# Swaps in a nanobody against a Cro/CI family regulator

The target is a Cro/CI family transcriptional regulator from Gammaproteobacteria.

Target sequence: MSPIEVAVKAVGSQAALARELGVSAPFVSQMVSGVKNVPPGLCRAIEALTGGEVTAEQLRPDVFERVATESAA

Starting nanobody, numbered sequentially along the chain: QVQLVESGGGLVQAGGSLRLSCAASGSTSGLRIMGWYRQAPGKQRDFLAVILDDGRTKYADSVKGRFTISRDNAKNTAYLQMNSLKVEDTAVYYCAAFIRGGGLLTYWGQGTQVTVSS

All structures and binding effects described here are computed, not measured.

## Trial 1: Tyr59Arg/Phe98Asn

With Tyr59Arg in CDR2 and Phe98Asn in CDR3, computed binding goes down sharply. In the starting design, the first incumbent, Tyr59 only grazes target Gly51 and Phe98 has no stable contact. The variant cannot be placed reliably on the target, and the old contacts explain little. Either loss of an aromatic ring could be responsible.

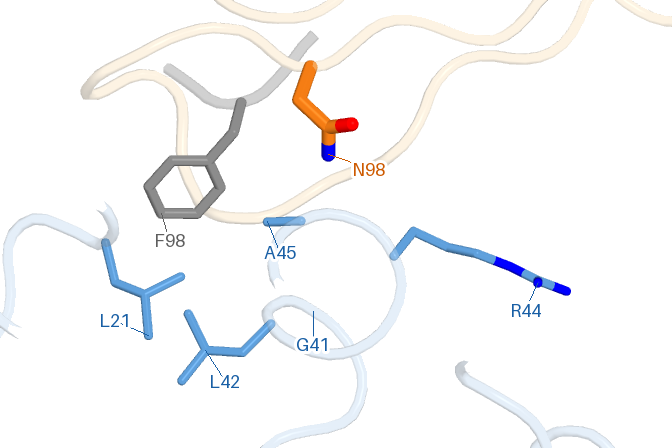
Phe98Asn near target Leu21, Arg44 and Ala45, with the old side chain gray, the new one orange and target residues blue. Only one of the repeated predictions is pictured each time, with dashes for its possible hydrogen bonds; a bond that most other predictions lack is treated as absent in the text.

## Trial 2: Phe98Tyr

Phe98Tyr leaves computed binding essentially unchanged. The tyrosine hydrogen-bonds to the backbone of target Leu21 and rests against Leu21, Leu42 and Ala45. Binder Thr106 gains a hydrogen bond to the target's Gly41 backbone, while binder Gln44 leaves target Val67. The added contacts bring no net benefit, and Phe98 stays.

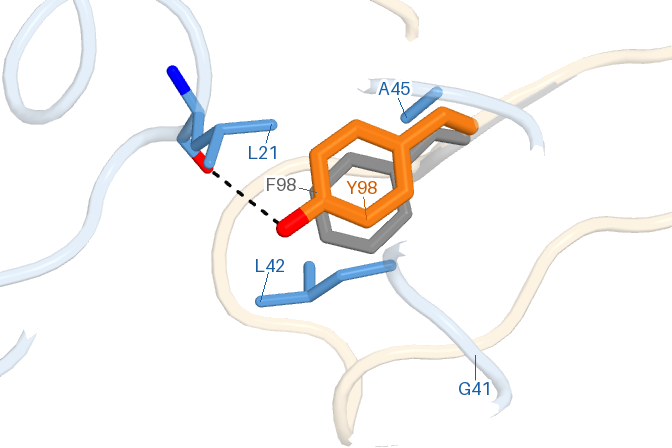
Phe98Tyr with target Leu21, Gly41, Leu42 and Ala45.

## Trial 3: Phe98Trp

In silico, Phe98Trp performs about as well as the incumbent. The larger ring lies along target helix residues Arg44, Ala45 and Ala48, where phenylalanine had no lasting contact. The position seems to accommodate different aromatics without favoring one, so the incumbent stands.

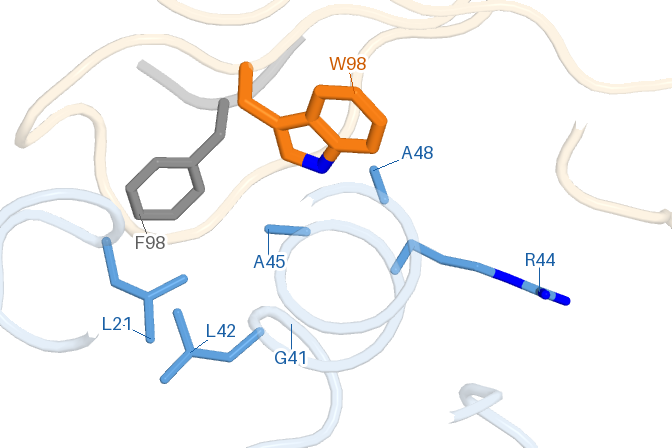
Phe98Trp beside target Arg44, Ala45 and Ala48.

## Trial 4: Val50Met/Phe98Val

The pair Val50Met/Phe98Val is predicted to impair binding and is dropped. In CDR2, Met50 keeps valine's contact with target Ala48 and adds Leu49, while Val98 touches target Ala45. These gains do not explain the decline. Methionine may fit awkwardly, or valine may be a poor substitute for a ring.

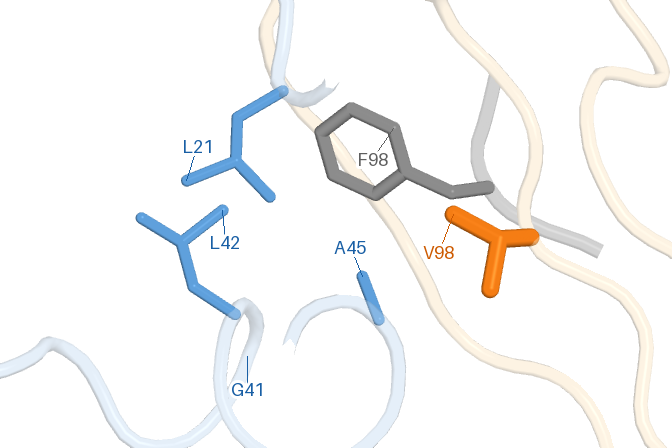
Phe98Val with target Leu21, Gly41, Leu42 and Ala45.

## Trial 5: Arg100His

Arg100His, in CDR3, outperforms the incumbent in silico. Arginine merely brushed target Gly22. Histidine hydrogen-bonds to the backbone of target Glu20 and nestles against Leu21 and Gly22, although binder Gln44 loses target Val67. A compact ring with polar nitrogens plausibly suits this helix end better than a long, flexible chain. His100 is carried forward.

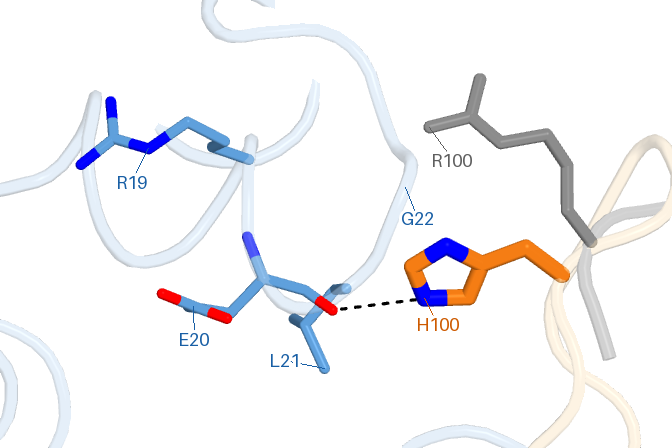
Arg100His beside target Arg19, Glu20, Leu21 and Gly22.

## Trial 6: Phe98Ser/His100Ser

Phe98Ser/His100Ser is predicted to impair binding severely. In the incumbent, Phe98 now covers target Arg44 and Ala45, while His100 engages Glu20 through Gly22. With two serines, no dependable complex emerges. Small polar side chains probably cannot cover the same surface, though the blame cannot be divided between them. Both rings stay.

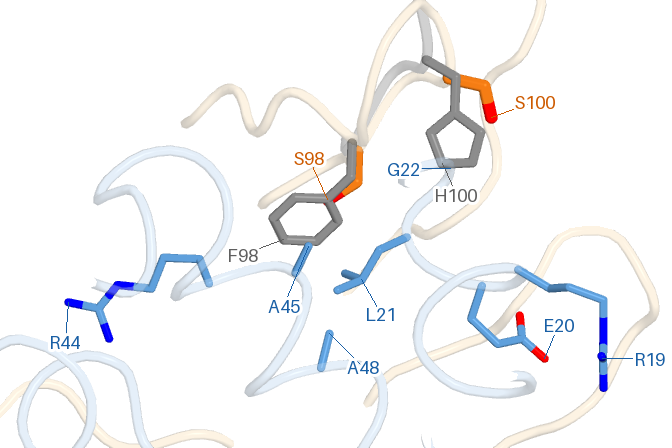
Phe98Ser/His100Ser with target Arg19 through Gly22, Arg44, Ala45 and Ala48.

## Trial 7: Phe98Leu

Computed binding goes down with Phe98Leu. Leucine keeps target Ala45 but gives up Arg44, and binder His100 loses its Glu20 hydrogen bond and Leu21 contact. Since tyrosine and tryptophan were tolerated, position 98 appears to need a broad aromatic face, beyond simple hydrophobicity. Phe98 is retained.

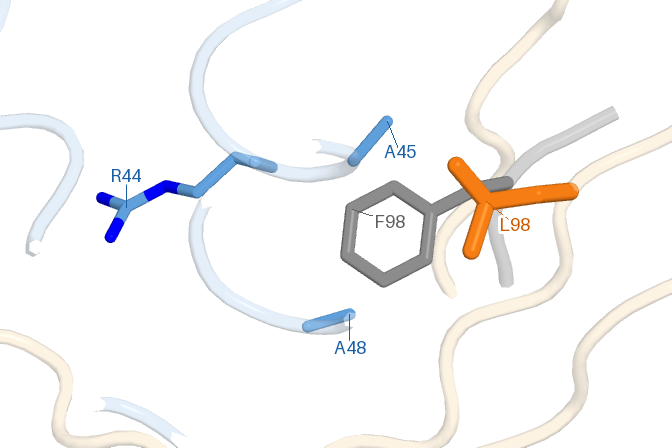
Phe98Leu next to target Arg44, Ala45 and Ala48.

## Trial 8: Asp53Thr

Asp53Thr, in CDR2, underperforms the incumbent in silico and is set aside. Neither side chain makes steady contact with the target, so the effect is presumably indirect. Binder Phe98 gains target Ala48, but His100 loses its hold on target Glu20 and Leu21, and binder Leu104 leaves target Leu42.

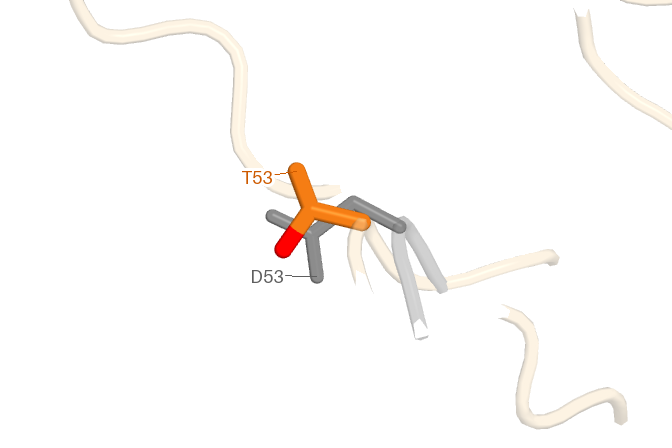
Asp53Thr, with no target residue close enough to be drawn.

## Trial 9: Ile33Leu/Asp53Thr

When Ile33Leu in CDR1 accompanies Asp53Thr, computed binding goes up. Leu33 meets target Leu49, as isoleucine did, and Thr53 still has no steady contact. The changes appear in CDR3: Leu104 forms a backbone-to-backbone hydrogen bond with target Leu21, Phe98 reaches Ala48 and Thr106 reaches Arg44, while His100 lets go of Glu20 through Gly22.

Because Asp53Thr alone underperformed, Ile33Leu makes the difference, at least alongside Thr53. Its different branching may let CDR3 settle more favorably. Both swaps enter the incumbent.

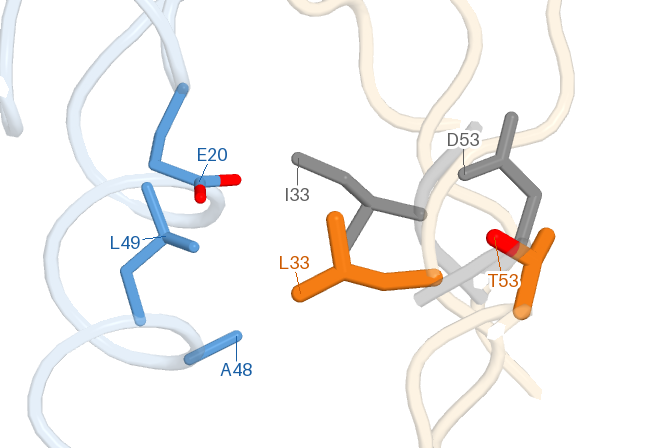
Ile33Leu/Asp53Thr with target Glu20, Ala48 and Leu49.

## Trial 10: Gly103Tyr

Gly103Tyr, in CDR3, is predicted to impair binding. Glycine skims target Leu21, Gly22, Val23 and Leu42, whereas tyrosine presses against Val23 and Leu42. The extra packing does not account for the outcome. The loop may need glycine's small size or backbone freedom, and Gly103 remains.

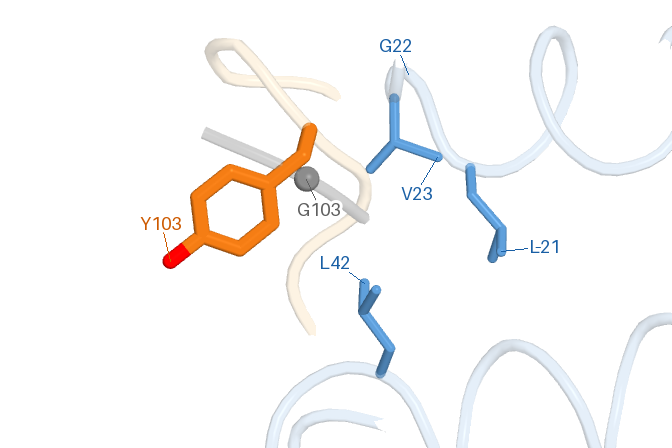
Gly103Tyr near target Leu21, Gly22, Val23 and Leu42.

## Trial 11: Leu52Phe

With Leu52Phe in CDR2, the design outperforms the incumbent in silico. Leucine hardly reached target Glu20, but phenylalanine sits against Leu49. Binder Leu104 also gains Leu49, binder Lys58 stops packing there, and His100 recovers its hydrogen bond to the target's Glu20 backbone. The ring likely helps bury Leu49 in a hydrophobic cluster. This variant becomes the incumbent.

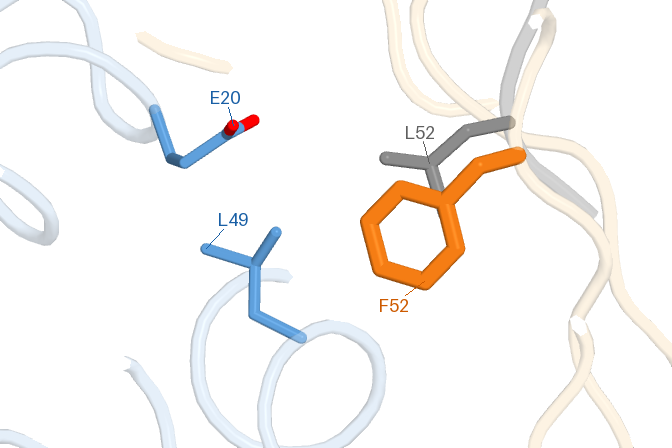
Leu52Phe with target Glu20 and Leu49.

## Trial 12: Leu33Lys

Computed binding goes down steeply with Leu33Lys. The incumbent's Leu33 lies on target Ala48 and Leu49, while the lysine variant has no trustworthy binding geometry. Putting a charge against this nonpolar patch would probably cost hydration without supplying a partner. Leu33 stays.

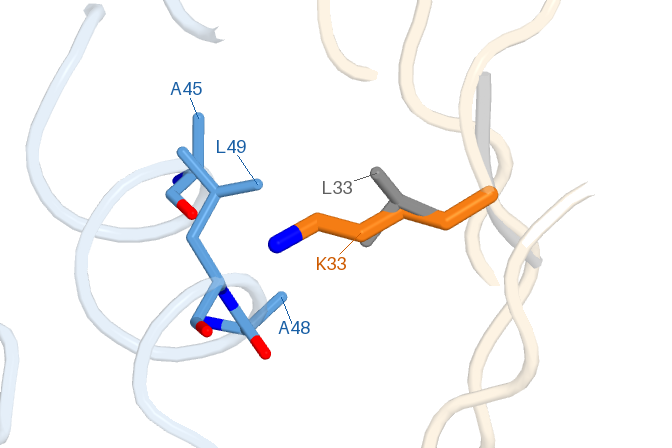
Leu33Lys laid onto the earlier design's pose, near target Ala45, Ala48 and Leu49.

## Trial 13: Phe98Leu/Leu104Lys

The CDR3 pair Phe98Leu/Leu104Lys underperforms badly in silico and is discarded. Leu98 touches target Ala45 and Leu49, surrendering Arg44 and Ala48. Leu104 had packed against target Leu21, Ala45 and Leu49 and bonded to the Leu21 backbone, but Lys104 holds none of these. Binder His100 gains packing on target Glu20, while binder Gln44 and Thr106 lose target Glu57 and Arg44, respectively.

Phe98Leu alone cost less in an earlier incumbent, which suggests that the charge at 104 adds to the damage.

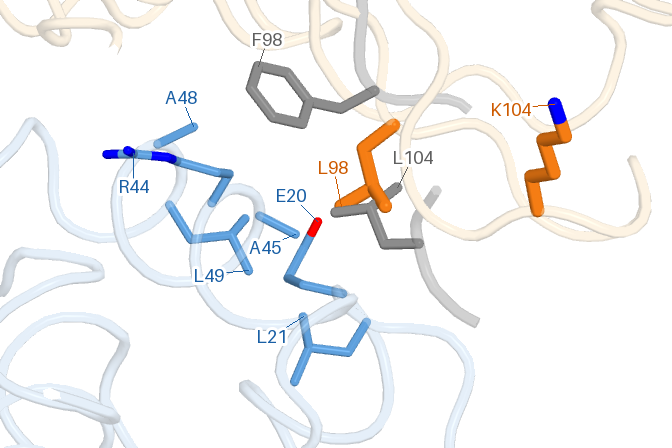
Phe98Leu/Leu104Lys with target Glu20, Leu21, Arg44, Ala45, Ala48 and Leu49.

## Trial 14: Val50Glu

Val50Glu is predicted to impair binding greatly. Valine covers target Ala48, and with glutamate no convincing complex is found. A carboxylate would gain little from alanine's methyl group and might be repelled by nearby target Glu47. The incumbent keeps Val50.

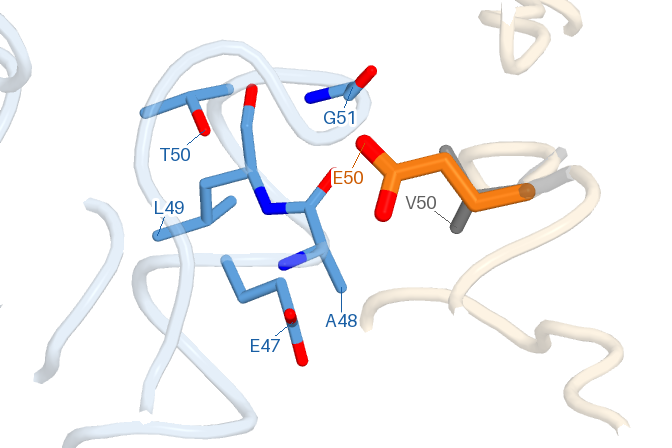
Val50Glu laid onto the earlier design's pose, beside target Glu47 through Gly51.

## Trial 15: Leu33Ala

Computed binding holds about level with Leu33Ala. Alanine gives up leucine's contacts with target Ala48 and Leu49. Binder Lys58 trades its hydrogen bond to the Leu49 backbone for packing, Leu104 loses Leu49, and His100 loses its bond to target Glu20.

The contacts do not explain this tolerance. With Phe52 present, leucine's bulk seems dispensable, which points to lysine's charge or length as the problem in trial 12. Leu33 is kept.

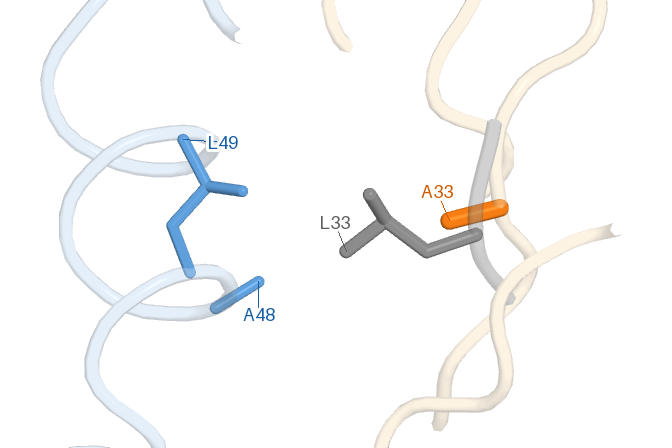
Leu33Ala facing target Ala48 and Leu49.

## Trial 16: Gly103Asp

Gly103Asp underperforms the incumbent in silico by a wide margin. Glycine lightly touches target Leu21 through Val23, and aspartate finds no stable partner. Neighboring binder Leu104 loses its Leu21 backbone bond and Leu49 contact, shifting to target Leu42, while binder Thr106 leaves Arg44. New contacts from binder Lys58 to Leu49 and His100 to Leu21 do not compensate. As with tyrosine, a side chain here may strain the loop, and charge probably adds a penalty. Gly103 stays.

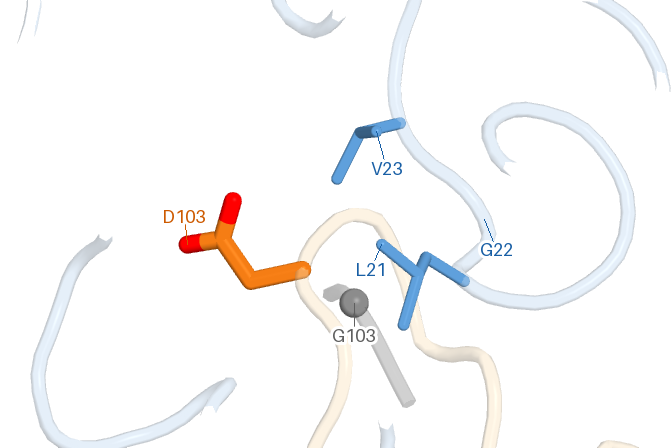
Gly103Asp beside target Leu21, Gly22 and Val23.

## The final design

The best design is the incumbent from trial 11, carrying Ile33Leu/Leu52Phe/Asp53Thr/Arg100His. It far outperforms the starting nanobody in silico, and its interface is predicted with confidence.

Final sequence: QVQLVESGGGLVQAGGSLRLSCAASGSTSGLRLMGWYRQAPGKQRDFLAVIFTDGRTKYADSVKGRFTISRDNAKNTAYLQMNSLKVEDTAVYYCAAFIHGGGLLTYWGQGTQVTVSS

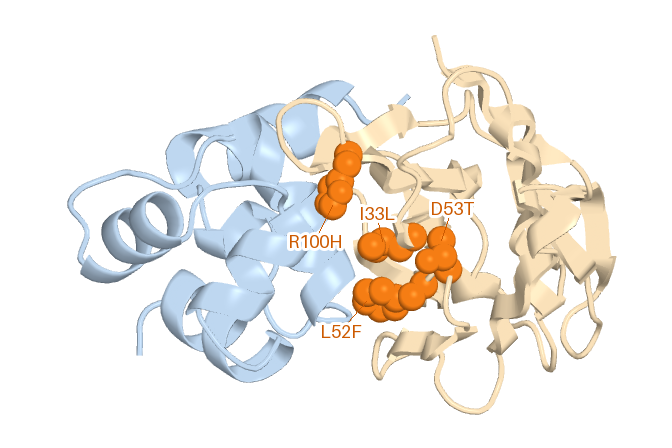
The final complex, with the target pale blue, the binder pale orange and side chains that differ from the start as orange spheres.

## What this target wants from a binder

The predictions favor nonpolar cover for the target helix bearing Ala45, Ala48 and Leu49. On the binder, that means an aromatic ring at 98, phenylalanine at 52, valine at 50 and probably leucine at 104. At 33, leucine is favored over isoleucine alongside Thr53, and alanine is tolerated in the final design.

Around target Glu20 and Leu21, the predictions favor histidine at 100 and glycine at 103, with His100 and the Leu104 backbone hydrogen-bonding to the target's backbone. Binder Arg32 adds a salt bridge to Glu20.

The framework also carries the modelled interface, although it was not varied. Binder Tyr37 hydrogen-bonds to target Glu47 and the Arg44 backbone, Phe47 covers target Glu47, Ala48, Gly51 and Gly52, and Trp108 rests on Arg44.

The predictions argue against charge at binder positions 33, 50, 103 and probably 104, bulk at 103, and losing the ring at 98. Extra contacts alone do not guarantee better computed binding.